# Designing a minibinder for a salivary lipocalin

How does a small protein grip a surface that mixes charged side chains, greasy ones and glycine-rich loops? Every polar group it buries gives up water and needs a new partner, and every nonpolar group needs a matching shape. That is the problem posed by this site on a putative salivary lipocalin from Triatominae, the kissing bugs.

Target sequence: MNTVLIILGTIAFAFAEQPPTVQECLNLTAKANFEPQNYFKGVWYLSYIKYADPTGICRVSKLDTLSDGSVQKKTYGYTESGKGTDFFHVNCNGTLKSGGAIVSFHCEQSGNEGGEPIKFEMDGKVLETDYNNFSVYYICYKSGENLKENFLVASRHKGGEVTDDSKIAETLKTHGQYLDKFVSNKNVICKDHPDF

Starting binder: GRRSPAEREAVVREAAKYYRFLGRYSREAMREQLAATDDPDVARAIIENHLWGYILPDDVLNLTAEELRLFVEAIERER

Folding the sequences together gives this model.
Amino acid sequence: MNTVLIILGTIAFAFAEQPPTVQECLNLTAKANFEPQNYFKGVWYLSYIKYADPTGICRVSKLDTLSDGSVQKKTYGYTESGKGTDFFHVNCNGTLKSGGAIVSFHCEQSGNEGGEPIKFEMDGKVLETDYNNFSVYYICYKSGENLKENFLVASRHKGGEVTDDSKIAETLKTHGQYLDKFVSNKNVICKDHPDF
Amino acid sequence: GRRSPAEREAVVREAAKYYRFLGRYSREAMREQLAATDDPDVARAIIENHLWGYILPDDVLNLTAEELRLFVEAIERER
Repeated sequence: MNTVLIILGTIAFAFAEQPPTVQECLNLTAKANFEPQNYFKGVWYLSYIKYADPTGICRVSKLDTLSDGSVQKKTYGYTESGKGTDFFHVNCNGTLKSGGAIVSFHCEQSGNEGGEPIKFEMDGKVLETDYNNFSVYYICYKSGENLKENFLVASRHKGGEVTDDSKIAETLKTHGQYLDKFVSNKNVICKDHPDF
Repeated sequence: GRRSPAEREAVVREAAKYYRFLGRYSREAMREQLAATDDPDVARAIIENHLWGYILPDDVLNLTAEELRLFVEAIERER
């Protein structure tokens, strides 16, 4: 009896919307007067994402600016399977473009138990930020020949809490996006990575 | 287009690399979910649910029913 409901729930979960394959990245207007020295440091906690994936909403990124002016981004997240928790890591190194609001990353997602790392290219574009609380950004990334895109909202506050949803929603709307259509972490208790 | 036998084997081999990338709990969960169905549409949904967040090529995302069967056989041999 309950087995049928569990199977149907698994099927429903398997149909979650994935990031679309696109022919080209959107040419969105990046944040004006961007201050990369105030952005590419410390920690950003994922708060909202437009297209969910199996790695979930509980992602945390540490950013550093290196002595050569490049950016290092170290991200963790995890999946839960009913069998346990699998943490993943993505390490990216990025070159800042005009003003720093656009970054071209070379990324590796680490493999587990003998798997090869997955390498991919990703452009990040900051659409709005107040540096100390929230960030709204767009990514366009490539693995093999496929381009995919997503929109993300990150927070400086652990747990991904944001203090001004109205500014975030306004920013997204100017780019044709609607925050109420995004996946949120507001009802999720995220696990900390033991060694991050 | 329709893939040749050699192209089909190559696509399955590539998909198996992404299976090996998964963490041990996700691999165990995927195997149990696949063992509970023989419907290729359900099997596709299960595989895509576990793999699509790891930036898969379109060929891997669009496995045929035969390729899905071969993929399941391949991951069973790696147990």

Every structure and outcome here is computed, so gains and losses reflect a prediction of the interface and not an experiment. Each variant is made from the best design so far and compared with it.

1. What happens when the binder takes G to S at position 23 and S to R at position 26? The result is a large predicted loss, and the starting design stays. Binder S26, in helix 2, hydrogen bonds to target T79 and D86, while G23 in the preceding loop only grazes target D86 and N112. The variant cannot be placed reliably. Arginine may be too long for serine's niche, but either change could be responsible.

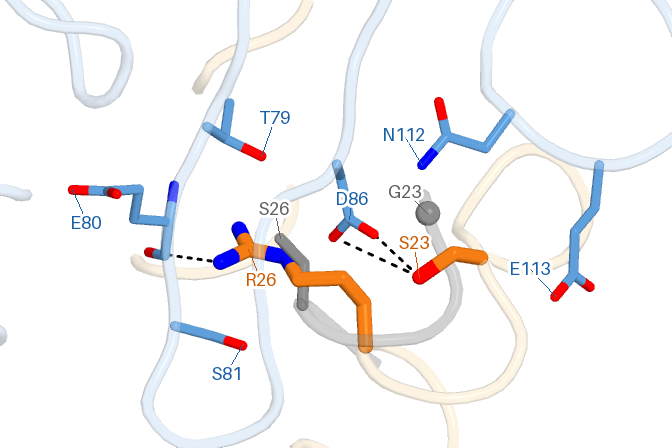
S to R at position 26 and G to S at position 23, with old side chains gray, new ones orange, and target residues, including T79 and D86, blue. Here and below, any dashes link polar atoms that lie close in one sampled model; only those that persist from model to model count as bonds in the text.

2. What about F to Q at position 21 with Y to F at position 54? The prediction is essentially unchanged, and neither is kept. In helix 1, binder F21 lies against target S110, G111 and I118 and makes a backbone hydrogen bond with N112. Glutamine keeps I118 and bonds to the target's E116 backbone instead. At loop position 54, phenylalanine retains target I118 but loses Q109. These exchanges may roughly cancel.

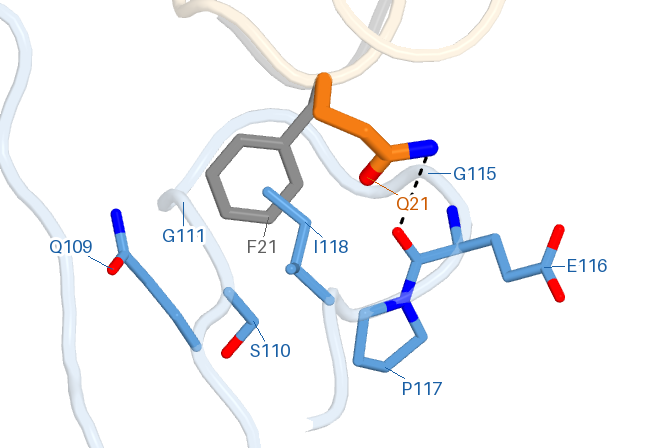
F to Q at position 21, near target S110, G111, E116 and I118.

3. How does the binder fare with E to A at position 32 and V to S at position 42? It suffers a predicted loss, and both changes are dropped. Binder E32, in helix 2, forms a salt bridge with target K83 that alanine cannot make, while V42 in helix 3 has no consistent partner. The missing charge is a plausible cause, though the variant gives no dependable structure to check.

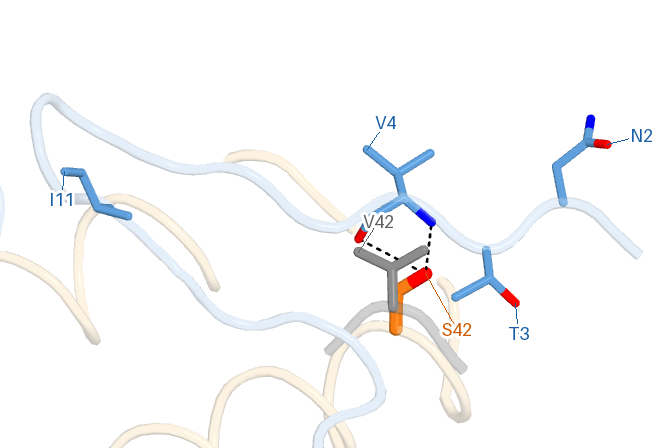
V to S at position 42, near target N2, T3, V4 and I11.

4. What if F to A at position 21 accompanies Y to F at position 54? This brings a large predicted gain, and both changes are carried forward. Binder A21 touches only target I118, and F54 rests against target Q109 and I118. Binder R24 and L56 gain backbone hydrogen bonds to target D86 and K148, respectively, though R27 loses its salt bridge to target E113. Variant 2 differs only at position 21, so alanine is favored over glutamine there, perhaps because a small side chain lets the surrounding backbone settle closer.

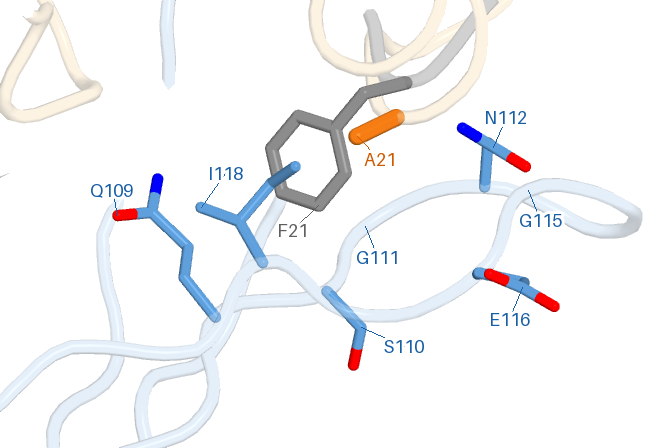
F to A at position 21, beside target S110, G111, N112 and I118.

5. What follows from R to N at position 27 and L to A at position 56? A large predicted loss follows, and neither survives. Binder R27, in helix 2, only brushes target E113, and loop residue L56 bonds to target K148 through its backbone. Alanine could make the same bond, so these contacts do not explain the result, and the variant's placement is uncertain.

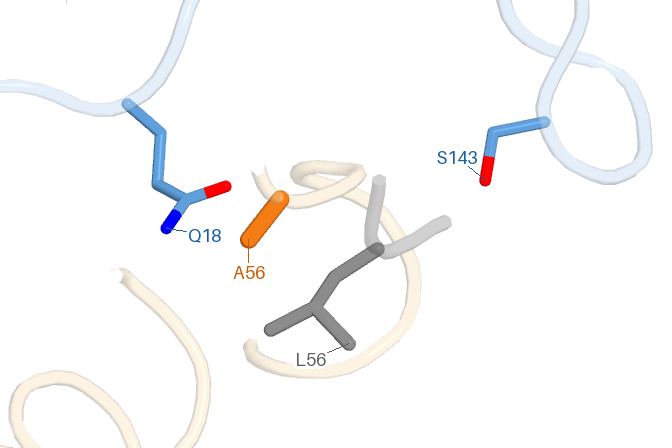
L to A at position 56, with the variant overlaid on the earlier design's pose near target Q18 and S143.

6. Where do G to R at position 23 and Q to V at position 33 lead? They lead to a large predicted loss and are set aside. Binder G23 scarcely reaches target D86, Q33 in helix 2 has no lasting contact, and the variant finds no convincing fit. Together with variant 1, this suggests that the loop needs glycine's small size or flexibility, although position 23 never changes alone.

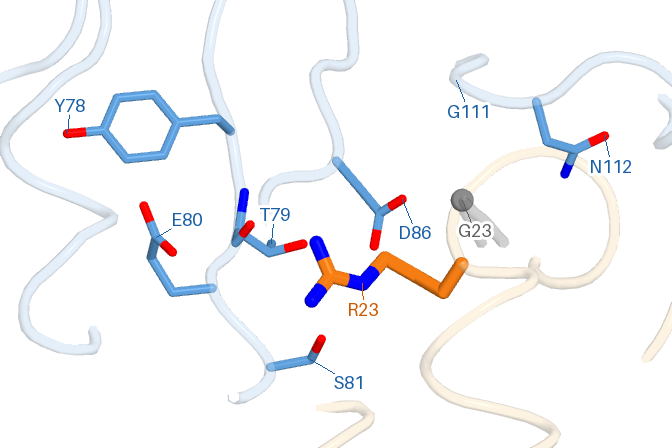
G to R at position 23, with the variant overlaid on the earlier design's pose near target T79, D86 and N112.

7. What comes of R to E at position 2 and Y to N at position 25? A predicted gain makes this the best design so far. Binder position 2 has no consistent target contact in either form. In helix 2, N25 keeps tyrosine's contacts with target K83, G84 and D86, gives up a backbone bond to S81 and adds a side-chain hydrogen bond to D86. Binder A21 and R27 also gain bonds to the backbone of target G111 and E113, respectively, while R24 loses its bond to target D86. An amide donating to a carboxylate is an attractive explanation, but the charge reversal may contribute.

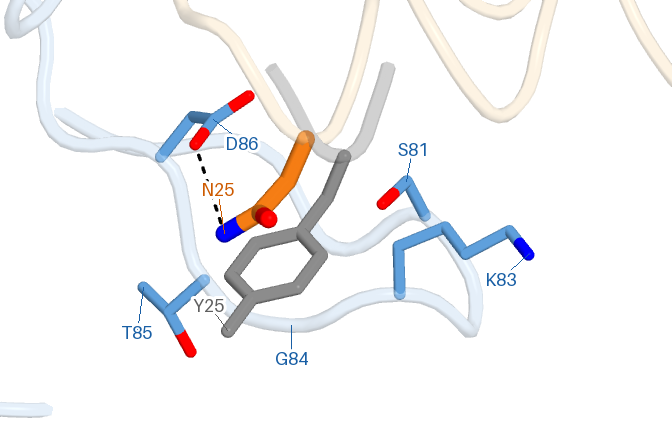
Y to N at position 25, alongside target S81, K83, G84 and D86.

8. How do R to Y at position 24 and S to R at position 26 compare? They give a large predicted loss and are discarded. In helix 2, binder position 24 trades its salt bridge with target E113 for packing and a backbone bond. Binder R26 forms a salt bridge with target D86, but serine's hydrogen bonds to T79 and D86 disappear. Both variants carrying R26 fare badly, suggesting that opposite charge is no substitute for a short, well-placed hydroxyl.

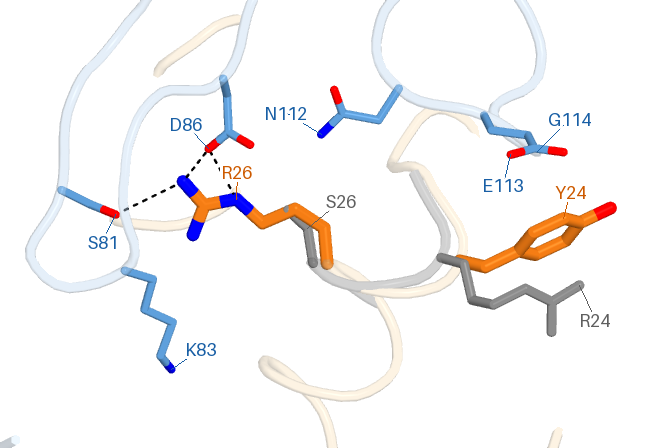
S to R at position 26 and R to Y at position 24, with the old binder overlaid on the new pose near target D86 and E113.

9. What is the effect of A to H at position 21 and E to N at position 48? The predicted loss is large, so neither is kept. Binder H21 reaches target Q109, S110, I118 and the E116 backbone, but alanine's backbone bond with G111 is gone, as is the one between binder R20 and target G115. Position 48, in helix 3, has no regular partner before or after. The ring may hold the two backbones apart, which would fit alanine's advantage over glutamine and phenylalanine.

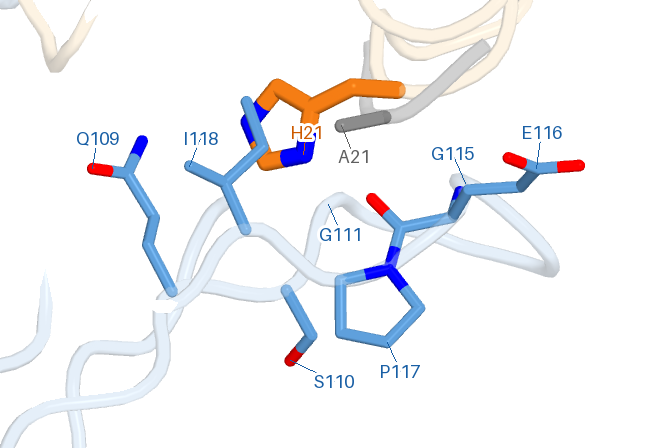
A to H at position 21, among target Q109, S110, G111, E116 and I118.

10. And E to H at position 32 with F to W at position 54? This pair yields a predicted loss and is left behind. Binder H32 still touches target K83, but without the salt bridge. Binder W54 keeps target Q109 while losing I118 and a backbone bond to Q18, and the whole binder shifts. Either the mostly neutral histidine or the bulkier indole could be to blame.

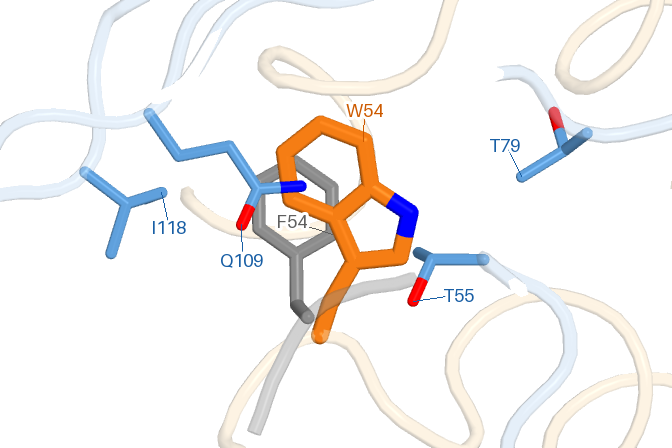
F to W at position 54, near target T55, T79, Q109 and I118.

11. What do Y to H at position 18 and N to S at position 49 do? They cause a large predicted loss, and the best design so far stands. Binder position 18, in helix 1, still meets target I118, and position 49, in helix 3, still meets target F13. Elsewhere, binder R20 and R27 lose their bonds to target G115 and E113. The smaller side chains may fit less snugly, but the local contacts do not account for so large a drop.

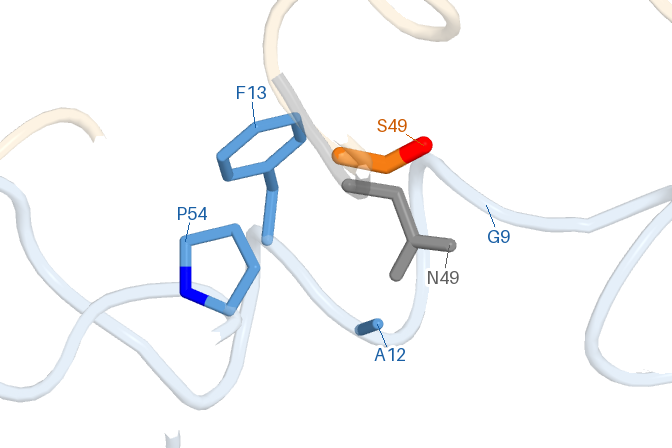
N to S at position 49, near target G9, A12, F13 and P54.

12. How does the interface respond to N to H at position 25 and G to F at position 53? It shows a predicted loss, and neither change is retained. Binder H25 bonds to the backbone of target K83 in place of asparagine's side-chain bond to D86. In the loop, binder F53 keeps the backbone bond to target Q109 and adds packing against F88 and Q109. That extra surface may not repay the lost bond, or glycine's flexibility may matter in itself.

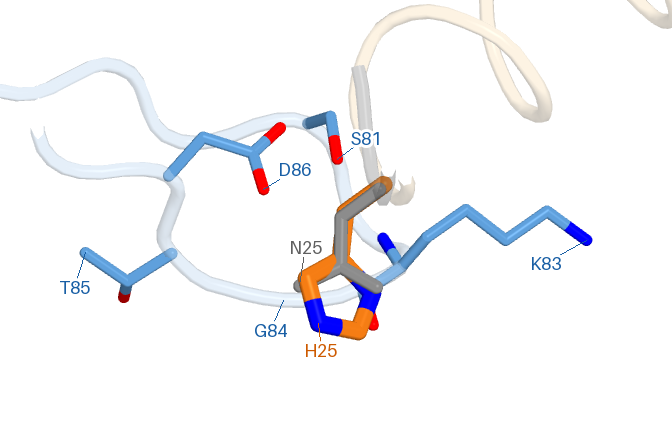
N to H at position 25, beside target K83, G84 and D86.

13. What happens with I to T at position 55 and L to R at position 56? A large predicted loss rules out the pair. In this binder loop, T55 still touches target Y141 and R56 hydrogen bonds to target Q18, but both positions lose target K148. Binder D58 also loses its backbone bond to target N146. Nonpolar side chains may seat the loop better, and a positive arginine may be unwelcome near the target's lysine.

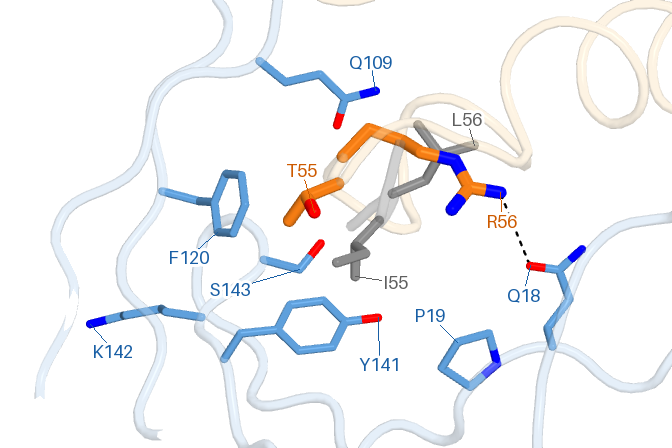
I to T at position 55 and L to R at position 56, near target Q18, F120, Y141 and S143.

14. What about L to N at position 22 and G to Q at position 53? The outcome is a large predicted loss, and both are dropped. Binder loop residue L22 only skims target G111, E113 and G114, while G53 bonds through its backbone to target Q109. No trustworthy arrangement emerges for the variant. Leucine may support the binder's own fold, and a need for glycine at position 53 would agree with variant 12, but neither idea is tested separately.

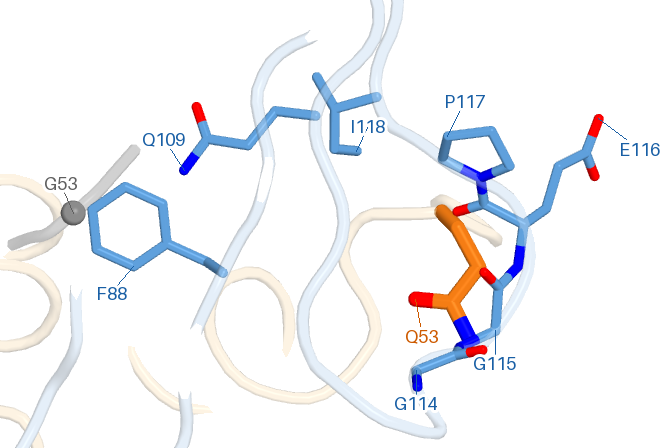
G to Q at position 53, with the variant overlaid on the earlier design's pose near target F88, Q109 and I118.

15. Where do K to A at position 17 and W to S at position 52 take the design? They produce a predicted gain, and both are kept. Binder position 17, in helix 1, just grazes target I118 either way. In the loop, binder W52 spreads across target D53, T55, G56, T79 and F88, whereas S52 simply hydrogen bonds to target D53. A small hydroxyl may suit this largely polar patch better than a broad ring, although removing the lysine could also help.

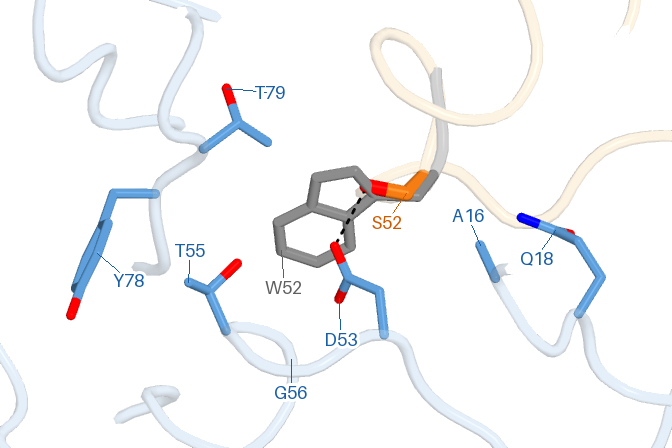
W to S at position 52, near target D53, T55, G56 and T79.

Variant 15 is the best design overall, a large predicted gain over the start with a confidently modelled interface. It carries R to E at position 2, K to A at position 17, F to A at position 21, Y to N at position 25, W to S at position 52 and Y to F at position 54.

Final binder: GERSPAEREAVVREAAAYYRALGRNSREAMREQLAATDDPDVARAIIENHLSGFILPDDVLNLTAEELRLFVEAIERER

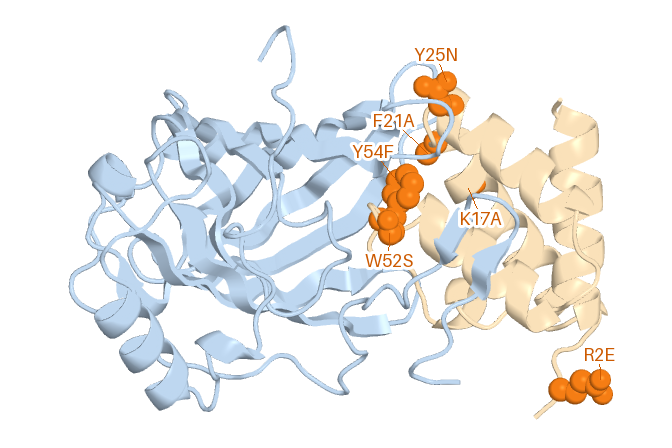
The whole final complex, with the target pale blue, the binder pale orange and the side chains that differ from the start as orange spheres.

So what does this target want from a binder? Because the changes come in pairs, most single-position preferences are inferences. The predictions favor short polar side chains facing the target's aspartates: binder N25 and S26 at target D86, and binder S52 at target D53. They also favor an acid, binder E32, opposite target K83. Around target I118 they favor binder Y18, F54 and a small A21, with the backbone of binder positions 20 and 21 bonding to target G115 and G111. In the binder's loop after helix 3, they favor nonpolar I55 and L56 near target Y141, Q18 and K148, with binder D58 reaching target N146 and K148.

The predictions argue against bulk at binder position 21, rings at 25, arginine at 26, tryptophan at 54, polar replacements at 55 and 56, and giving up glycine at 23 or 53. On this surface, they tend to favor a close backbone approach and well-placed hydrogen bonds over larger side chains that merely touch more of the target.